Seventeen residues that a nanobody might use to hold ZapA

The target is the cell division protein ZapA from Thalassobacter, and the binder is a nanobody.

Target sequence: MPDVTINIGGRSFIVACQPGEEPYLQSASGLLDTEAQKLSAAGARLTQDRMLLMAGLMLADKSISLQEDVKKLEAELATQQGVIEELQARGATAAAPAPDTGLQQRLEDFAGRAEALAEKAEGVV
Starting nanobody: EVQLVESGGGVVQPGGSLRLSCAASGSIFGIAIMAWYRQAPGKQRELVALIIRNGPTESADSVKGRFTISRVNAKDTVYLQMNSLRPEDTALYYCYMLTEYFGIVTEYWGQGTLVTVSS

Structure prediction before any mutation:
Amino acid sequence: MPDVTINIGGRSFIVACQPGEEPYLQSASGLLDTEAQKLSAAGARLTQDRMLLMAGLMLADKSISLQEDVKKLEAELATQQGVIEELQARGATAAAPAPDTGLQQRLEDFAGRAEALAEKAEGVV
Amino acid sequence: EVQLVESGGGVVQPGGSLRLSCAASGSIFGIAIMAWYRQAPGKQRELVALIIRNGPTESADSVKGRFTISRVNAKDTVYLQMNSLRPEDTALYYCYMLTEYFGIVTEYWGQGTLVTVSS
């Protein structure tokens, strides 16, 4: 069982790791190191335990913020899906083969009146 | 083009109190760390206190118990409450903010506000 050396905040740590899990450990330690590097950039000179604590709290804050963002996006998606379903229902209702009796009726009436007038004009000659 | 604007400095007697404030002049996104630094004549600039976005703070040993850093959630404003001031606290105090936005880390510094502690 190999030990893996990880670096966080300029300090080295040895962690026992199952074979094949090394990439996941390195990825996780990299996230923590990124937060630790922000503390160093801000000029914090912390003991090892304080550095790990503060970097961990910074990473936890980002995780909470991401969870809230996902929740907001899921709510917006649900809202938009509801709008799409309503519009599809309206489209299906509007596409139902409802007869257009008003326009057809007016056209048939006009045609009937035009035929009547034509017959009358021919009869007059 | 974002500028940090400090205020609240001045002259005060030993044992007195001052409250420094700092705000960004424009829109600033992704604030991760806010801090106060100080620089006395002939000395290197040193961290006085910092606060991370979700509230945890850290202070220099020389000011623990006397100085308190705080922030206002609704605005990008950071305060430093300085109590039990001593002549050795005399310095130019700088506001600092570190941001991370879409993977880009940016540091902002104020111009400083002078605190003088003398009898």

Everything below is computed: a structure prediction model's view of the interface, not a laboratory assay, decided whether each change counted as better or worse, and the structures are predictions too.

The first round tried L98Q, in CDR3 (residues are numbered straight along each chain), with the starting design as the reference. The affinity of the L98Q variant, set against the reference, was predicted to come out behind. L98 had rested against the target's K38, and Q98 still did, while I52 in CDR2 lost its contact with the target's L57. A likely reason is that a polar amide gains less than a greasy leucine from lying against the carbon chain of a lysine. The reference stayed as it was.

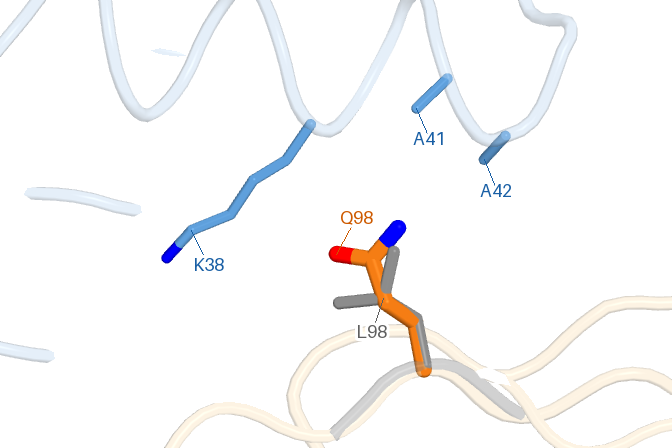
L98Q in close-up, with the old side chain gray, the new one orange and the target's K38, A41 and A42 blue. The close-ups each come from a single predicted structure, whose polar contacts are dashed; the discussion ignores those that don't recur across predictions.

Next came E107Q, near the end of CDR3. Carrying it, the binder was predicted to be essentially unchanged in binding relative to the reference. E107 had only grazed the target's A41, and Q107 did the same. The backbone of T57 picked up a hydrogen bond to the target's R50, with no visible benefit. Swapping a charge for a neutral amide probably matters little where the side chain meets so little of the target. The mutation was not kept.

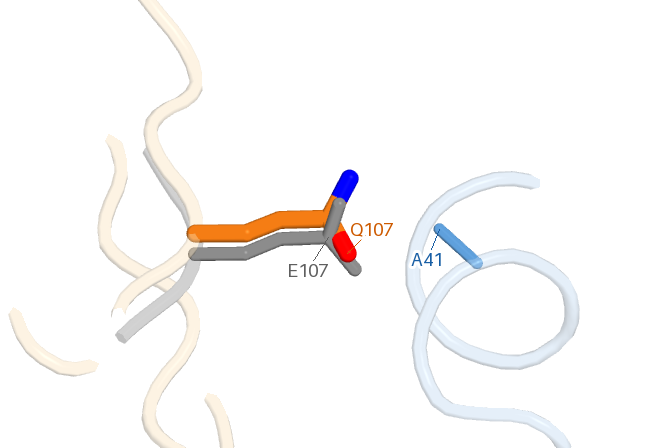
E107Q beside the target's A41.

The third round combined I33E in CDR1, E58F in CDR2 and E107V in CDR3. Were the binder to take on all three, the predicted result would be a large loss of binding. In the reference, I33 sat against the target's K38, L39, A42 and M58, while E58 touched L46 and formed a salt bridge with R50. The model could not place the variant reliably, so its new contacts can't be read. Putting a charge among L39, A42 and M58, and removing the one that paired with R50, may both have hurt, but the round can't separate them. The reference stood.

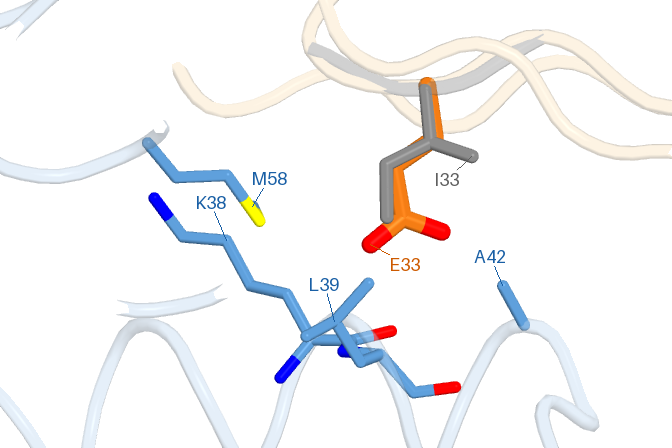
I33E laid onto the earlier design's pose, with the target's K38, L39, A42 and M58.

Another trio followed: L50F and T57I in CDR2, with L98K in CDR3. Against the target, this combination was predicted to make for a far worse binder. L50 and T57 had made only light contact, L50 with the target's A44 and M54, T57 with R50 and M54. L98 had the firmer contact, on K38. No trustworthy placement came back for the variant. A lysine at 98 would bring a positive charge towards the positive K38, which is a plausible part of the trouble. None of the three was kept.

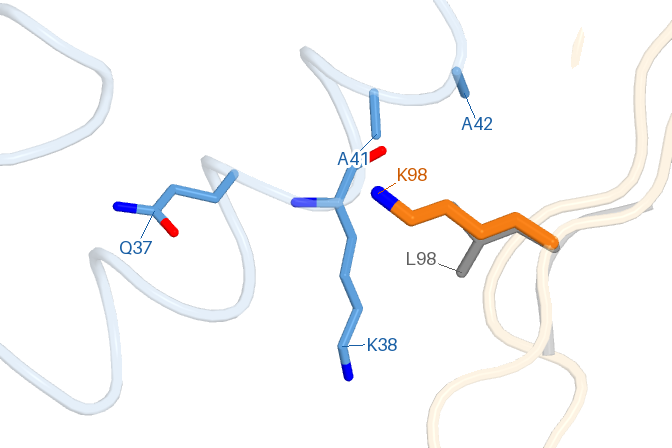
L98K laid onto the earlier design's pose, with the target's Q37, K38, A41 and A42.

Y96I, in CDR3, was tested alone. The affinity of the Y96I variant, set against the reference, was predicted to come out behind. Y96 had lain against the target's A42; I96 only brushed it. The framework residue Y37 moved into contact with A42, but that did not make up the difference. The isoleucine is smaller and has no aromatic ring, so it probably covers this alanine less well. Y96 stayed.

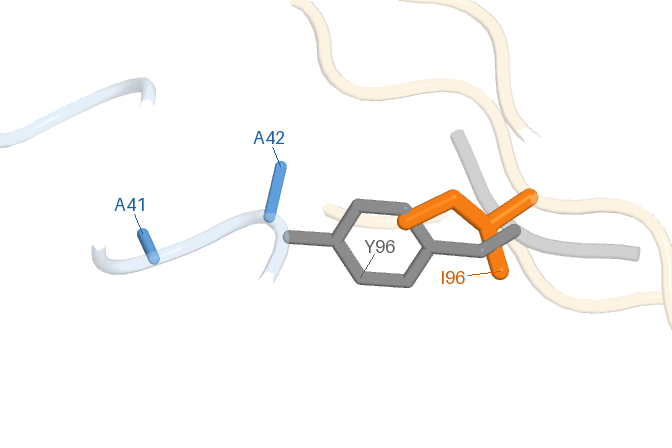
Y96I near the target's A41 and A42.

The sixth round joined I52T and P56Y, both in CDR2, to Y96R in CDR3. With these mutations, the binder was predicted to be severely impaired in binding relative to the reference. I52 had packed against the target's L57 and M58, P56 against M54 and L57, and Y96 against A42. The variant's pose was too uncertain to interpret. Threonine is more polar than isoleucine and would be expected to suit L57 and M58 less well, though the blame can't be assigned to one change. The reference was unchanged.

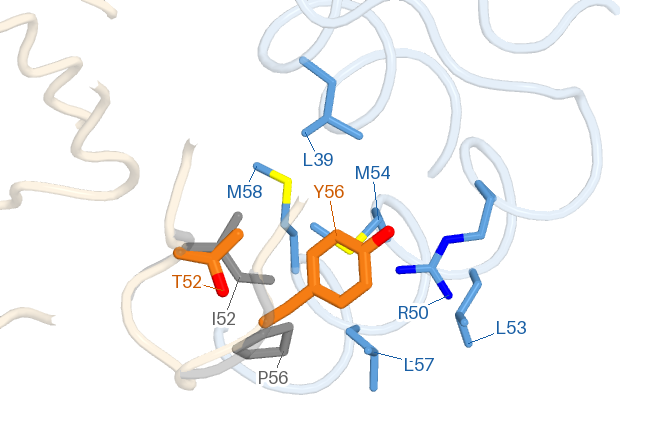
I52T and P56Y laid onto the earlier design's pose, with the target's L39, R50, L53, M54, L57 and M58.

R53S and P56L in CDR2 were then paired with E100G in CDR3. Were the binder to take them on, the predicted result would be a large loss of binding. R53 had formed a salt bridge with the target's D61 and a hydrogen bond to S65. E100 had bridged to both K38 and K62, despite sitting close to the like-charged E35. The model settled on no dependable arrangement for the variant. Glycine has no side chain with which to answer those two lysines, a likely contributor. The trio was dropped.

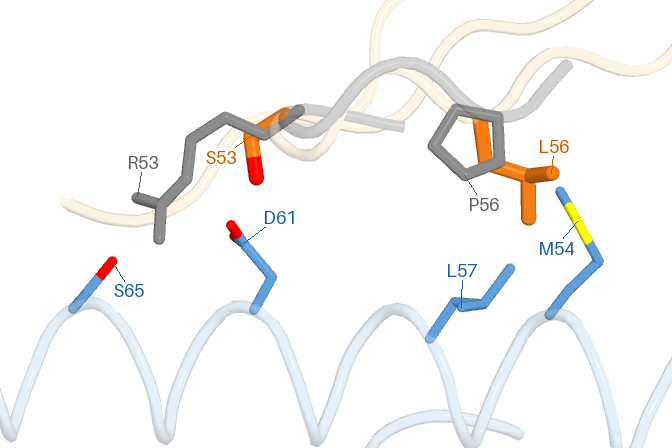
P56L and R53S laid onto the earlier design's pose, with the target's M54, L57, D61 and S65.

A related set was R53Y, P56L and E100Q. Against the target, it was predicted to make for a far worse binder. The same reference contacts were at stake: R53 with D61 and S65, P56 with M54 and L57, E100 with K38 and K62. Again the variant could not be docked with confidence. Glutamine is close to glutamate in size but carries no charge, so it can't form a salt bridge with either lysine. That fits the result without proving that E100Q caused it. The reference held.

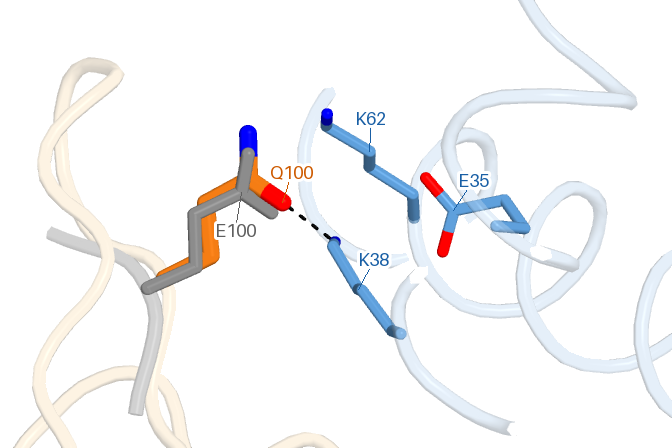
E100Q near the target's E35, K38 and K62.

R53T was tried alone. The affinity of the R53T variant, set against the reference, was predicted to come out about even. The salt bridge to the target's D61 gave way to a hydrogen bond to the same residue, the link to S65 went, and I52 gained contact with M54. Threonine's hydroxyl probably keeps enough of the polar partnership with D61 to get by. The reference kept its arginine.

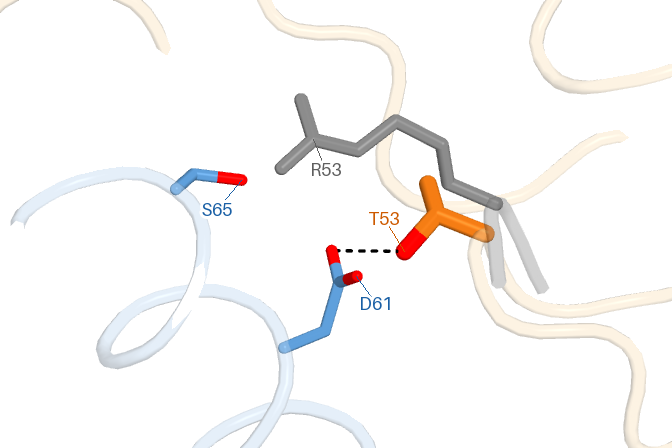
R53T near the target's D61 and S65.

Three neighbouring CDR2 changes came next: I52Y, R53H and P56I. Carrying them, the binder was predicted to be severely impaired in binding relative to the reference. Together they replaced the side chains facing L57 and M58, D61 and S65, and M54 and L57 on the target. The new contacts could not be determined. Tyrosine is much bulkier than isoleucine and may not fit beside L57 and M58, but the three effects are tangled together. Nothing was carried forward.

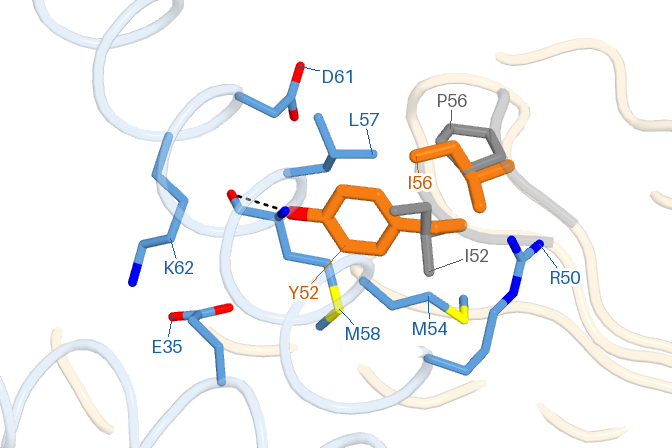
I52Y and P56I with the target's E35, R50, M54, L57, M58, D61 and K62.

I52V and R53Q in CDR2 were combined with Y96E in CDR3. Were the binder to take them on, the predicted result would be a large loss of binding. I52V is a mild trim and R53Q removes a charge, while Y96E replaces an aromatic ring with a negative charge where the reference touched the target's A42. An alanine offers nothing to pair with that charge, so Y96E is a reasonable suspect, though no more than that: the model gave no usable pose. The reference remained.

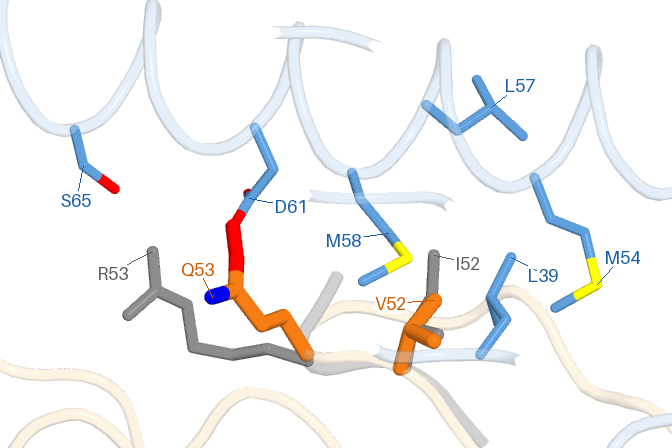
I52V and R53Q with the target's L39, M54, L57, M58, D61 and S65.

The twelfth round brought R53F in CDR2 together with Y96F and L98G in CDR3. Against the target, the combination was predicted to make for a far worse binder. F53 can't form the salt bridge with D61, F96 keeps its ring but loses the hydroxyl, and G98 has no side chain to lay on K38. The loss of leucine's bulk may have counted, but with no reliable placement the shares are unknown. All three were set aside.

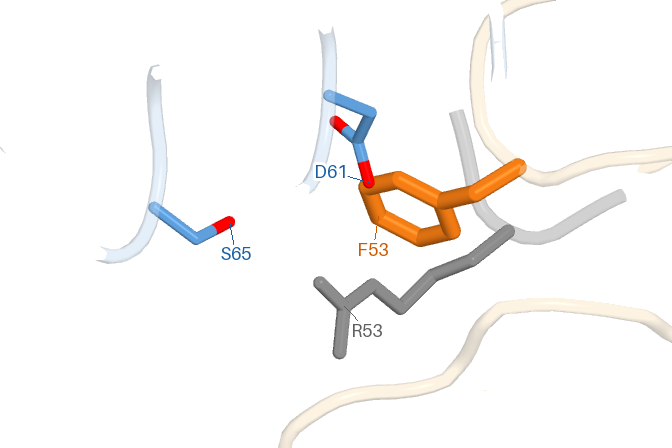
R53F near the target's D61 and S65.

L50W, in CDR2, was a single change. The affinity of the L50W variant, set against the reference, was predicted to come out behind. On paper the contacts grew: L50 had only skimmed the target's A44 and M54, whereas W50 packed on L39, A44, L46 and M54, and N54 gained a hydrogen bond to D61. E58, however, lost its packing on L46. The contacts don't really explain the result; perhaps the large ring crowds its surroundings. Leucine stayed.

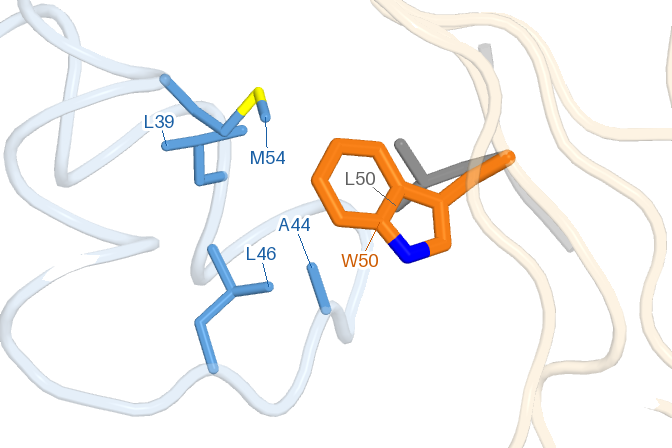
L50W with the target's L39, A44, L46 and M54.

R53K returned to position 53. Carrying it, the binder was predicted to be about unchanged in binding relative to the reference. K53 kept the salt bridge with the target's D61 but lost the hydrogen bond to S65. Elsewhere, T57's backbone gained a hydrogen bond to R50, and I52 let go of L57. Keeping the positive charge opposite D61 plausibly explains the small effect. Arginine remained in the reference.

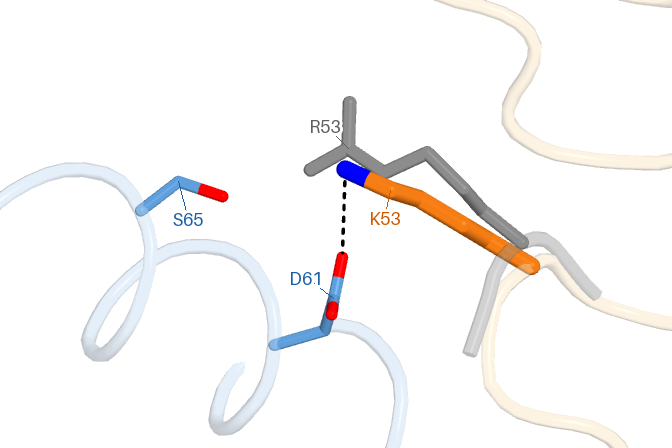
R53K near the target's D61 and S65.

Then came F29P in CDR1, P56V in CDR2 and E107Q in CDR3. Were the binder to take on all three, the predicted result would be an improvement in binding. Residue 29 had no steady contact with the target before or after. V56 still packed on M54 but not on L57, I52 also left L57, and N54 no longer packed on D61, while T57's backbone gained a hydrogen bond to R50. That tally doesn't explain the gain. E107Q had made little difference alone, so F29P, P56V or the combination may be responsible. All three mutations were carried into the new reference.

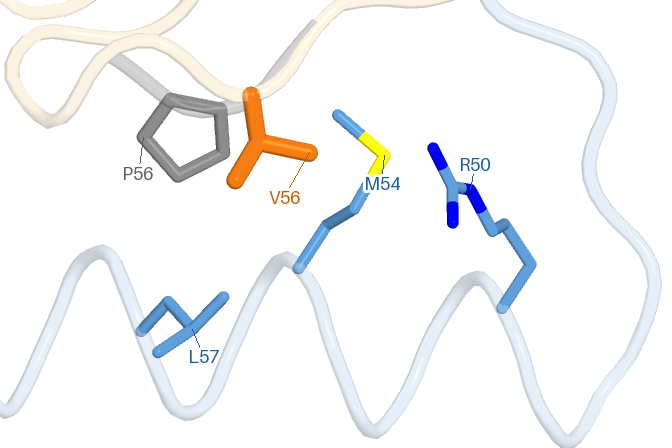
P56V near the target's R50, M54 and L57.

N54V, in CDR2, was made on that updated design. Against the target, it was predicted to make for a better binder. N54's side chain had formed a hydrogen bond to the backbone of the target's L57. V54 gave that up and packed on D61 instead, and I52 gained contact with M54. One possible reason is that valine costs less than asparagine to strip of water when the surfaces meet. N54V joined the reference alongside F29P, P56V and E107Q.

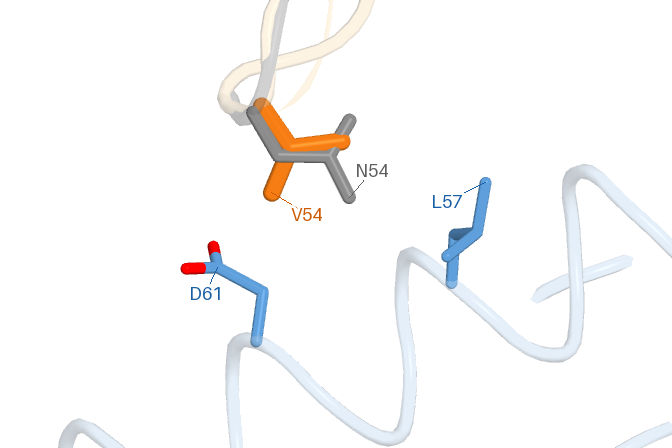
N54V near the target's L57 and D61.

The last round combined I33Y in CDR1 with L98Y and E100D in CDR3. The affinity of this variant, set against the reference, was predicted to come out about even. Y33 kept the target's K38 and A42 but lost L39 and M58. Y98 still packed on K38, and D100 kept the salt bridges to K38 and K62. L50 shifted from A44 to L39, and Y96 lost A42. Retaining the negative charge at 100 probably helped to hold the interface together, though small gains and losses may be hidden in the total. The reference was not replaced.

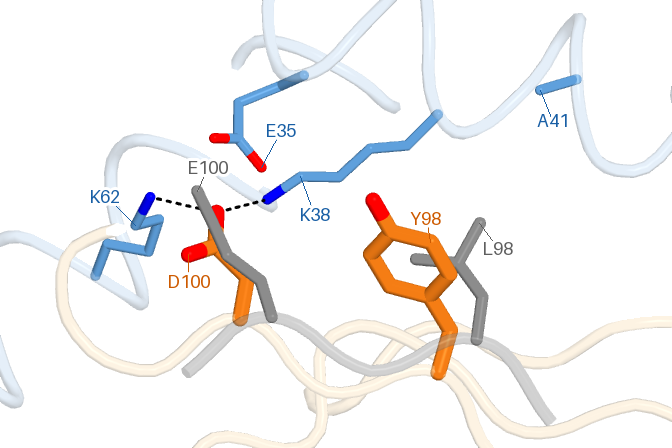
E100D and L98Y with the target's E35, K38, A41 and K62.

The best design overall was therefore the start plus F29P, N54V, P56V and E107Q. It was predicted to bind far better than the starting nanobody, with moderate confidence in its interface.

Final nanobody: EVQLVESGGGVVQPGGSLRLSCAASGSIPGIAIMAWYRQAPGKQRELVALIIRVGVTESADSVKGRFTISRVNAKDTVYLQMNSLRPEDTALYYCYMLTEYFGIVTQYWGQGTLVTVSS

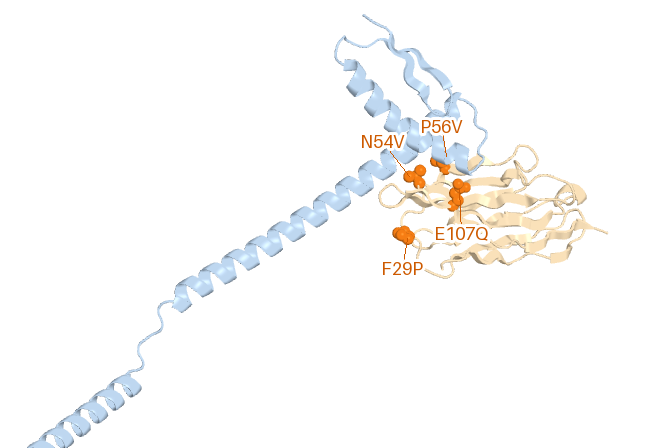
The whole final complex, with the target pale blue, the binder pale orange and the side chains that differ from the start shown as orange spheres.

What, then, do the predictions favor against this target? In CDR3, they favor a negative charge at 100, facing K38 and K62: aspartate was tolerated within a trio, while both sets that removed the charge failed. At 98 they favor a side chain with a sizeable nonpolar surface for K38. Leucine served well, tyrosine was tolerated in company, and glutamine alone was worse. At 96, keep tyrosine over A42; isoleucine alone was worse.

In CDR1, I33 suits the largely greasy patch of L39, A42 and M58, and a charge there looks risky. In CDR2, I52 meets M54 and M58 in the final design, and every set that altered it failed, though never in isolation. Position 50 favors leucine over the bulkier tryptophan. Position 53 is more forgiving: lysine and threonine each matched arginine, so a polar partner for D61 seems sufficient. Valine is favored at 54, and at 56 it belongs to a successful set, whereas leucine, isoleucine and tyrosine appeared only in failed ones. E58, which pairs with R50, is best left alone, since its one replacement came in a set that failed badly.

Above all, avoid losing the charges that answer K38, K62 and R50, placing charge against the greasy patch, and assuming that more contact means better binding.